The target is the DUF1579 domain-containing protein from Shewanella.

Target sequence: MILSCSKYGLLYCLFLCFPITSWAERANFSEFCSALDGQWQGSSAKSKQKPVQTKINANCSDDRRQLILTVNPSAKHPLSETWWFRARGEAISLIYFDGVDEDKSQLFSLYHHQGSYSLLGEGELNSRPAMIQLRFDQKEVGWLWLQNIQYLDDDTDRYLFYRGIEMLPAAEQ

Starting minibinder: SNILTINIIVKVPIEDDDGKEVSGVYFYQYEIDKDGDDVDDEIEKKVDKAEDEVEKDTGSDDFEIEVEITDN

The two are predicted to dock like this:
Amino acid sequence: MILSCSKYGLLYCLFLCFPITSWAERANFSEFCSALDGQWQGSSAKSKQKPVQTKINANCSDDRRQLILTVNPSAKHPLSETWWFRARGEAISLIYFDGVDEDKSQLFSLYHHQGSYSLLGEGELNSRPAMIQLRFDQKEVGWLWLQNIQYLDDDTDRYLFYRGIEMLPAAEQ
Amino acid sequence: SNILTINIIVKVPIEDDDGKEVSGVYFYQYEIDKDGDDVDDEIEKKVDKAEDEVEKDTGSDDFEIEVEITDN
């Protein structure tokens, strides 16, 4: 067995010990937009609830500055959602319709780390101020979309899981 | 105080609206005291609880499990 140790490899290891690769980095919206473009299907569930089948149509505009997702549960659950993300300088604007209430809007910052996109921003859930995290984890096939909430009107410093959606490539019909 | 958040993802066969078998995904989140006794045992108890709930709801133990632990 021959073991080799490069002098330059040791030098690189020292620089890599400062964890640039451990940090979430600000990400380009056009890359996020392109990555999610497509038709998806899979299971959607809130915490401790039965999953329902869901279809997602994600349309990234040709200029890569808008991403529109429609979330369509099964035909027995007719309330579709619309998520309209737009690049707005350094921030990302969301207009969100849950199928019932008036549109909600908020701003996000976009980050990328080890195959996951994360959007972080202040908003509201259940009429309470909250920090909202939308995380899209790349999987071997498709994505896992996780939605987490940290309420800002209590003393706990934690994210609560709100909902997850499996995004597998849709089968052609 | 120091809290560990345990996110458990259980992938299991379920039926869609037409009675066709498809993949379903259940999500469970628990919190445990990071400084408590036998943290590993508490994690296993939460995983077992999630597995039992999925088996009760679906009738299947043919599932895949992912566990994500977050130190808050």
């Amino acid at each position: 067995m021959i073991l080799s140790c490069s002098k330059y490899g040791l030098l690189y290891c020292l620089f890599l010990c400062f964890p640039i690769t451990s940090w979430a980095e600000r990400a380009n919206f056009s890359e996020f937009c392109s990555a999610l473009d497509g038709q998806w299907q899979g299971s959607s569930a809130k915490s401790k609830q039965k999953p329902v089948q869901t279809k997602i149509n994600a349309n990234c505009s040709d200029d890569r500055r808008q991403l529109i997702l429609t979330v369509n549960p099964s035909a027995k659950h007719p309330l579709s959602e619309t998520w309209w993300f737009r690049a707005r300088g350094e921030a990302i604007s969301l207009i969100y319709f849950d199928g019932v209430d008036e549109d909600k809007s908020q701003l996000f910052s976009l980050y990328h780390h080890q195959g996951s996109y994360s959007l972080l921003g202040e908003g509201e859930l259940n009429s309470r101020p909250a920090m909202i995290q939308l995380r899209f984890d790349q999987k071997e096939v498709g994505w896992l979309w996780l939605q987490n909430i940290q309420y800002l009107d209590d003393d706990t410093d934690r994210y609560l899981f709100y909902r997850g959606i499996e995004m597998l490539p849709a089968a052609e019909q | 105080s120091n809290i560990l958040t345990i996110n458990i993802i259980v992938k299991v066969p379920i039926e869609d609206d037409d009675g066709k078998e498809v993949s379903g995904v259940y999500f469970y989140q628990y919190e445990i005291d990071k400084d408590g006794d036998d943290v590993d045992d508490e994690i296993e108890k939460k995983v077992d609880k999630a597995e039992d709930e999925v088996e009760k709801d679906t009738g299947s133990d043919d599932f895949e499990i992912e566990v994500e632990i977050t130190d808050n």

Every structure and every effect on binding described here came from computation, and none was measured in an experiment.

## Lys11 to methionine

We began with methionine in place of Lys11, a residue on the binder's first strand that formed a salt bridge with the target's Glu166. In this variant, the predicted interaction was greatly weakened, and the starting design remained our baseline. Methionine found no lasting contact, and the binder's Gln29 lost its hydrogen bond to the backbone of target Tyr159. Giving up a contact with nothing in return may have contributed, though that hardly explains so large a drop.

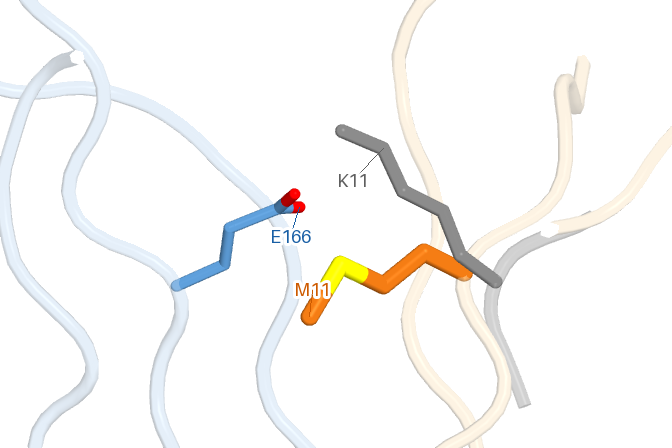
Methionine in place of binder Lys11 near target Glu166, with the old side chain in gray, the new one in orange and the target in blue. Dashes in these pictures mark polar contacts in a single prediction; the description keeps to bonds found in a majority of the models.

## Asp16 to tyrosine

Further along that strand, Asp16 only grazed the target's Gln53. Tyrosine in its place yielded a far looser binder in the prediction, and was dropped. The variant could not be placed on the target with confidence. A bulky ring may fit poorly here, but the faint original contact offered little explanation.

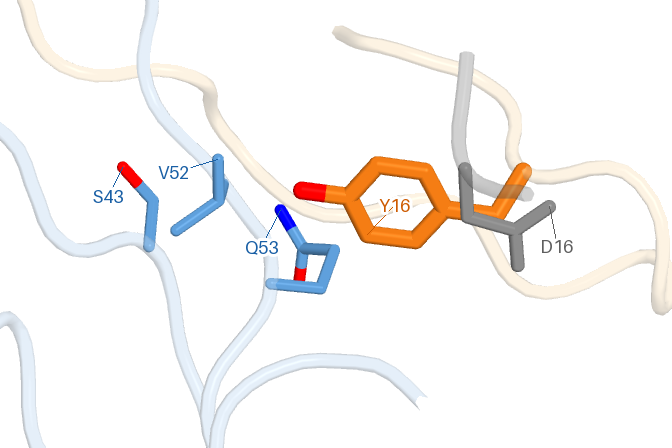
Tyrosine in place of Asp16, overlaid on the baseline complex near target Ser43, Val52 and Gln53.

## Asn72 to phenylalanine

The next candidate had phenylalanine in place of Asn72, which ended the binder's chain in a loop resting against target Arg158. It looked like a worse binder than the baseline in the model, and was set aside. The ring lay against the target's Met131, Gln133, Asn148, Ile149, Gln150 and Tyr159 instead. This largely polar patch may have been a poor home for it, so touching more of the target brought no predicted benefit.

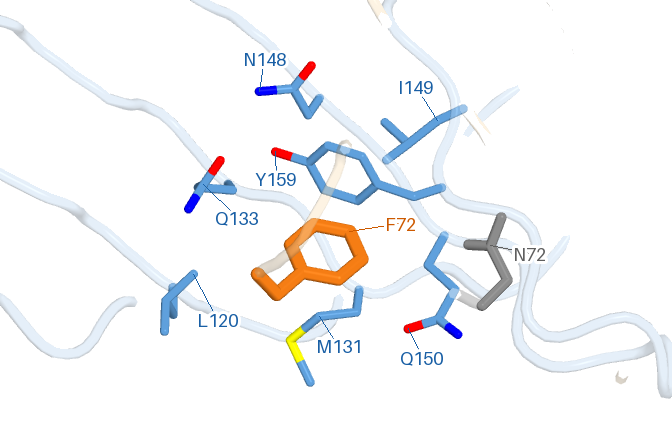
Phenylalanine in place of Asn72, with the old binder overlaid on the new complex, near target Leu120, Met131, Gln133, Asn148, Ile149, Gln150 and Tyr159.

## Glu68 to isoleucine

On the binder's third strand, we put isoleucine in place of Glu68, the salt-bridge partner of target Arg135. The computed verdict was neutral, and the baseline stood. Isoleucine made no persistent contact. Elsewhere, binder Val25 settled against target Ser43, while binder Asp57 stopped packing against target Lys50. The bridge was apparently dispensable, perhaps because water competes well for surface charges.

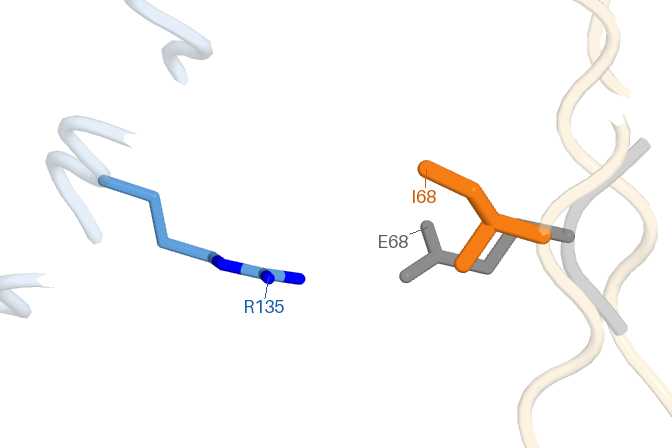
Isoleucine in place of Glu68, beside target Arg135.

## Phe27 to valine

Phe27, on the binder's second strand, nestled among the target's Ala45, Leu144, Leu146, Phe161 and Gly164, and shared a backbone-to-backbone hydrogen bond with target Lys48. Valine in its place appeared to impair predicted binding severely, so phenylalanine stayed. No reliable arrangement of the complex emerged. Valine is hydrophobic too, but probably could not fill the space occupied by the ring.

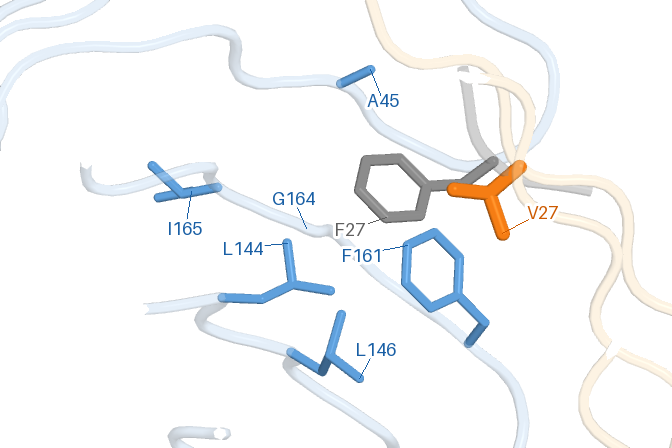
Valine in place of Phe27, overlaid on the baseline complex among target Ala45, Leu144, Leu146, Phe161, Gly164 and Ile165.

## Tyr26 to leucine

Next door, we tried leucine in place of Tyr26, which leaned on Pro51 in a target loop. In this variant, the modelled interaction was weakened, and we kept tyrosine. Leucine still reached Pro51, but the binder shifted on the target and its Asp57 no longer packed against target Lys50. Aromatic faces stack well on proline, so the flat ring may have helped to position the binder.

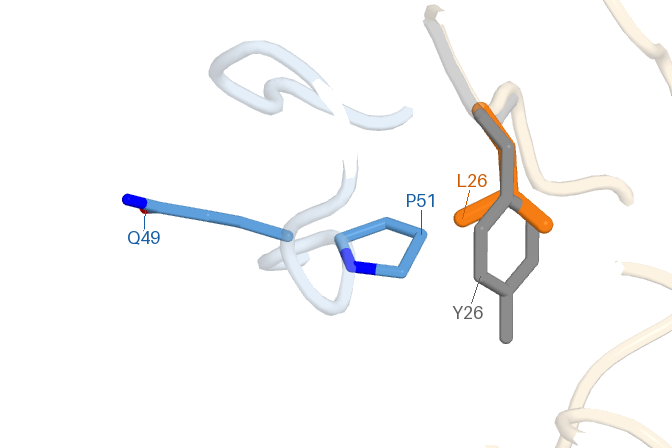
Leucine in place of Tyr26, with the old binder overlaid on the new complex, near target Gln49 and Pro51.

## Asn7 to threonine

Back on the first strand, Asn7 just brushed the target's Phe161. Threonine in its place yielded a binder predicted to be about equivalent to the baseline, and was not adopted. Its contact with Phe161 was similarly faint, suggesting a peripheral position. Binder Gln29 again lost its hydrogen bond to target Tyr159, so that bond alone was unlikely to explain the methionine result.

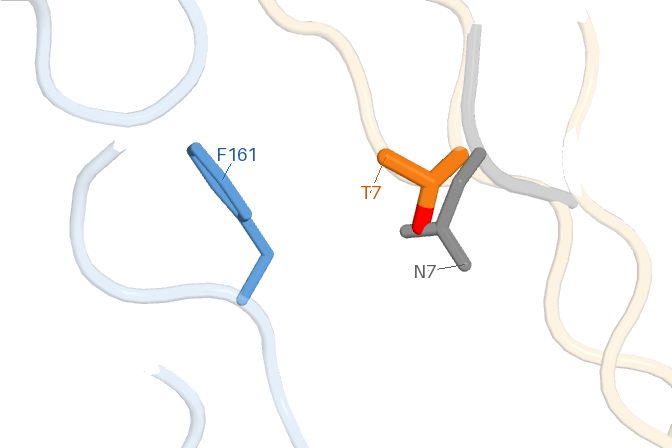
Threonine in place of Asn7, beside target Phe161.

## Phe27 to isoleucine

We returned to the hydrophobic pocket around target Leu144, Leu146 and Phe161, with isoleucine in place of Phe27. The candidate looked like a far worse binder than the baseline in the calculation, and was discarded. Once again, its placement on the target was uncertain. An extra carbon over valine was not enough, suggesting that the pocket called for the reach and flat shape of a ring.

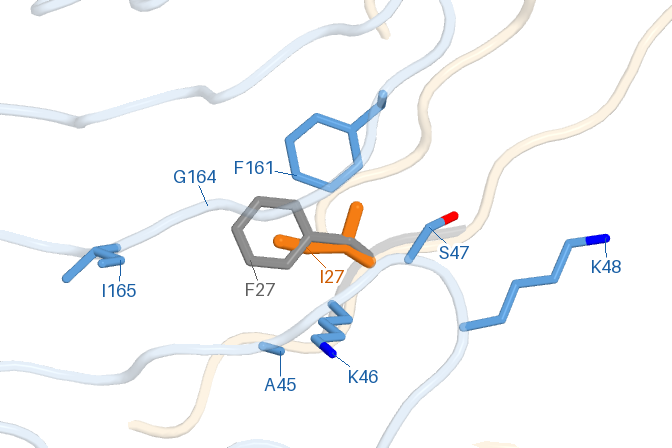
Isoleucine in place of Phe27, near target Ala45, Lys46, Ser47, Lys48, Phe161, Gly164 and Ile165.

## Lys11 to tyrosine

Then came tyrosine in place of Lys11, the residue paired with target Glu166. The predicted verdict was a gain, and this candidate became the baseline. Tyrosine lightly touched the target's Lys139, Leu144 and Glu166, while binder Val25 moved its packing from Glu166 to target Ser43. So the salt bridge was not essential. A ring with a polar tip may suit this mixed surface better than methionine did, although such light contacts left the gain only partly explained.

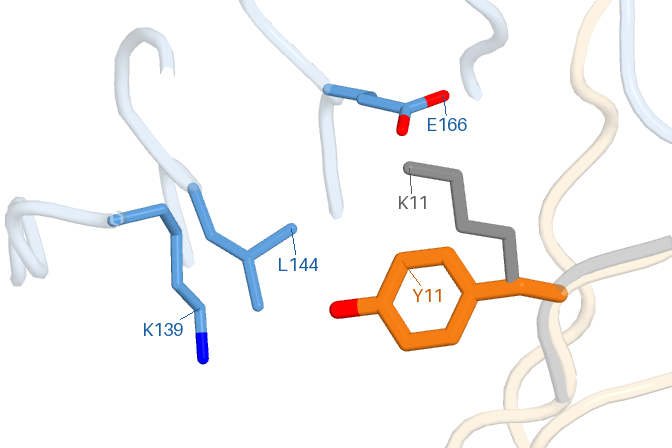
Tyrosine in place of Lys11, with the old binder overlaid on the new complex, near target Lys139, Leu144 and Glu166.

## Glu55 to valine

With Tyr11 carried forward, we put valine in place of Glu55, a residue on the binder's helix that formed a salt bridge with target Lys7. The mutation appeared to have essentially no effect on computed binding, and was left out. Valine had no stable partner on the target, which suggested that the bridge had contributed little.

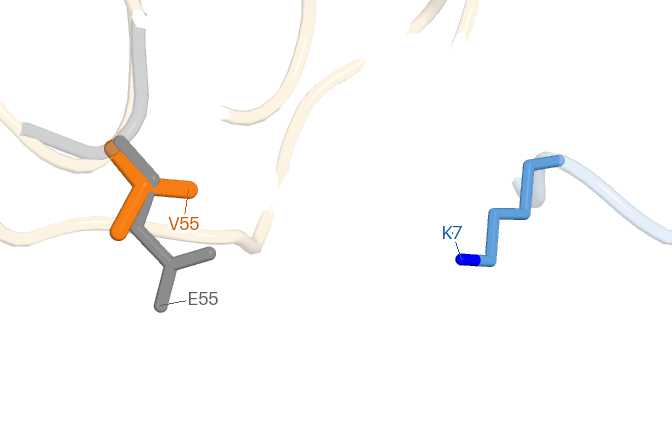
Valine in place of Glu55, beside target Lys7.

## Asp57 to tyrosine

Also on the helix, we tried tyrosine in place of Asp57, which lay against target Lys50 and formed a salt bridge with it. In this variant, the predicted interaction was roughly preserved, and the baseline did not change. The ring only skimmed target Lys48, while binder Tyr11 came to rest on target Glu166. Either the bridge mattered little or the new contacts made up for it.

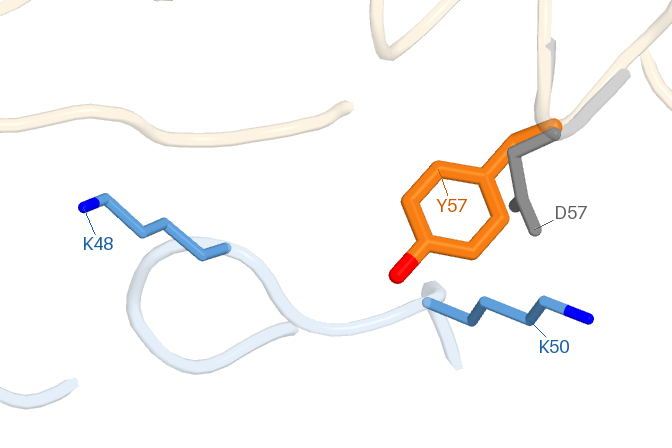
Tyrosine in place of Asp57, near target Lys48 and Lys50.

## Gln29 to glutamate

On the second strand, Gln29 packed against the target's Leu160 and Phe161 and hydrogen-bonded to the backbone of Tyr159 and Phe161. Glutamate in its place yielded a tighter binder in the model, giving us a new baseline. It retained the packing and the bond to Phe161, lost the bond to Tyr159, and made new hydrogen bonds through its own backbone to target Ser47 and Lys48. Binder Tyr11 also packed against target Glu166.

Glutamate has nearly the shape of glutamine, and its charge may suit a neighborhood rich in lysine and arginine. It formed no salt bridge, however, so a better-seated strand was a plausible reason for the gain.

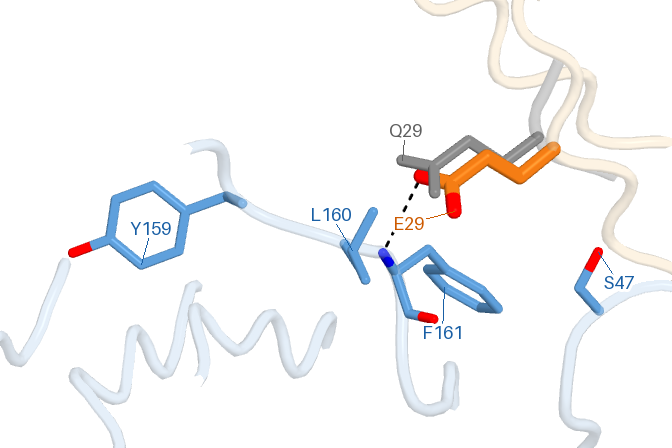
Glutamate in place of Gln29, near target Ser47, Tyr159, Leu160 and Phe161.

## Ile3 to alanine

Now carrying Tyr11 and Glu29, we put alanine in place of Ile3, which rested against target Arg158 from the first strand. The variant looked like a worse binder than the baseline in the prediction, so isoleucine stayed. Alanine kept no regular contact, and binder Glu29 lost its backbone hydrogen bond to target Lys48. Arginine has a nonpolar stem, and a methyl group was probably too short to reach it.

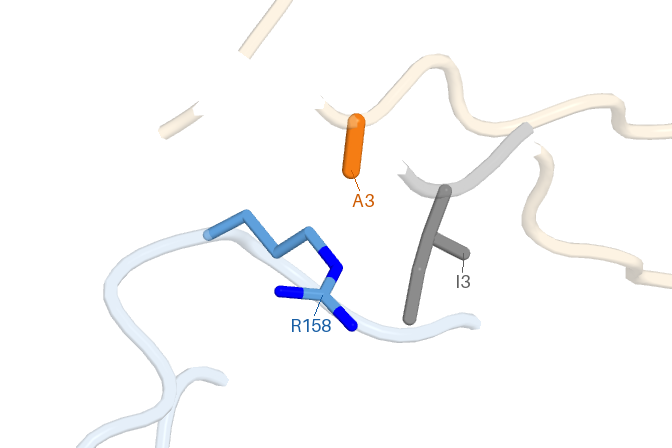
Alanine in place of Ile3, beside target Arg158.

## Phe27 to aspartate

Another candidate had aspartate in place of Phe27, whose ring sat in the target's pocket between Ala45, Leu144, Leu146, Phe161 and Gly164. The computed verdict was a heavy loss, and the baseline held. The model gave no trustworthy complex. Like valine and isoleucine, aspartate lacked the ring, and burying its charge would probably have added a further cost.

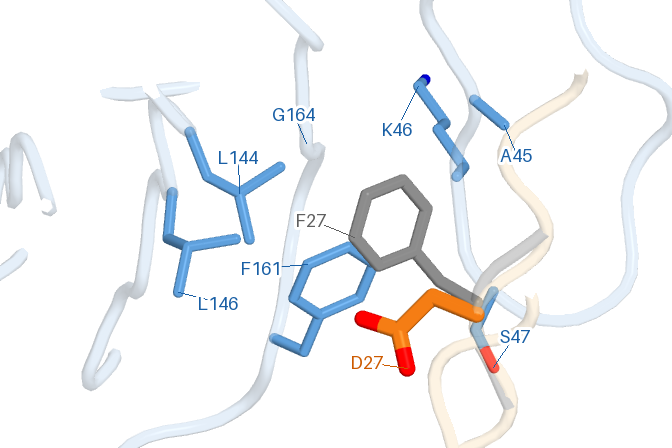
Aspartate in place of Phe27, overlaid on the baseline complex near target Ala45, Lys46, Ser47, Leu144, Leu146, Phe161 and Gly164.

## Val25 to leucine

Val25, on the second strand, sat against target Ser43 and hydrogen-bonded to it through its own backbone. Leucine in its place appeared to impair modelled binding sharply, and was not kept. The hydrogen bond survived, but the side chain now pressed on target Glu166 and the binder moved. Binder Tyr11 lost its packing against Glu166, and binder Glu29 its backbone bond to target Lys48. The longer side chain probably crowded this spot and unseated the strand.

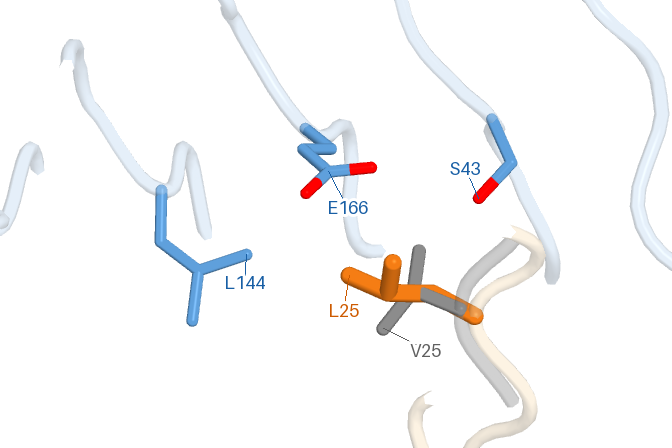
Leucine in place of Val25, near target Ser43, Leu144 and Glu166.

## What the predictions favor

The best design carried tyrosine in place of Lys11 and glutamate in place of Gln29. It was predicted to bind far better than the starting design, with a confidently modelled interface.

Final sequence: SNILTINIIVYVPIEDDDGKEVSGVYFYEYEIDKDGDDVDDEIEKKVDKAEDEVEKDTGSDDFEIEVEITDN

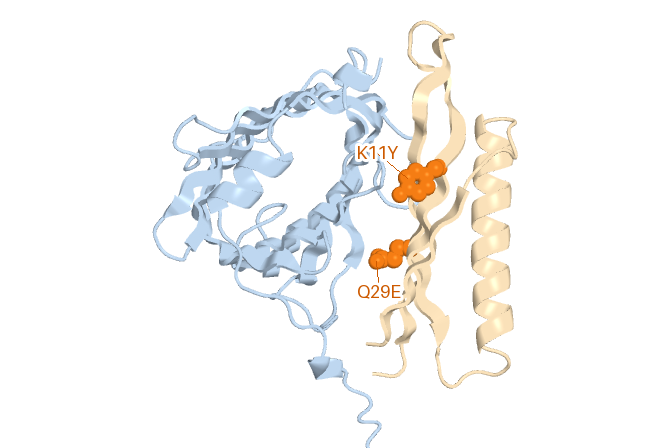
The whole final complex, with the target in pale blue, the binder in pale orange and the mutated side chains as orange spheres.

The predictions favored an interface built on the binder's second strand, with backbone hydrogen bonds to the target's Ser43, Ser47 and Lys48. Along that strand, they favored a compact valine at 25, an aromatic ring at 26 against target Pro51, phenylalanine at 27 in the hydrophobic pocket, and glutamate at 29 beside target Leu160 and Phe161. On the first strand, they favored tyrosine at 11 near target Glu166 and a sizeable nonpolar side chain at 3 against target Arg158.

The salt bridges from binder positions 55, 57 and 68 could each be given up singly at little predicted cost. The changes to avoid, on this computed evidence, were a smaller or charged residue at 27, leucine at 25 or 26, methionine at 11, alanine at 3, and bulky rings at 16 or 72.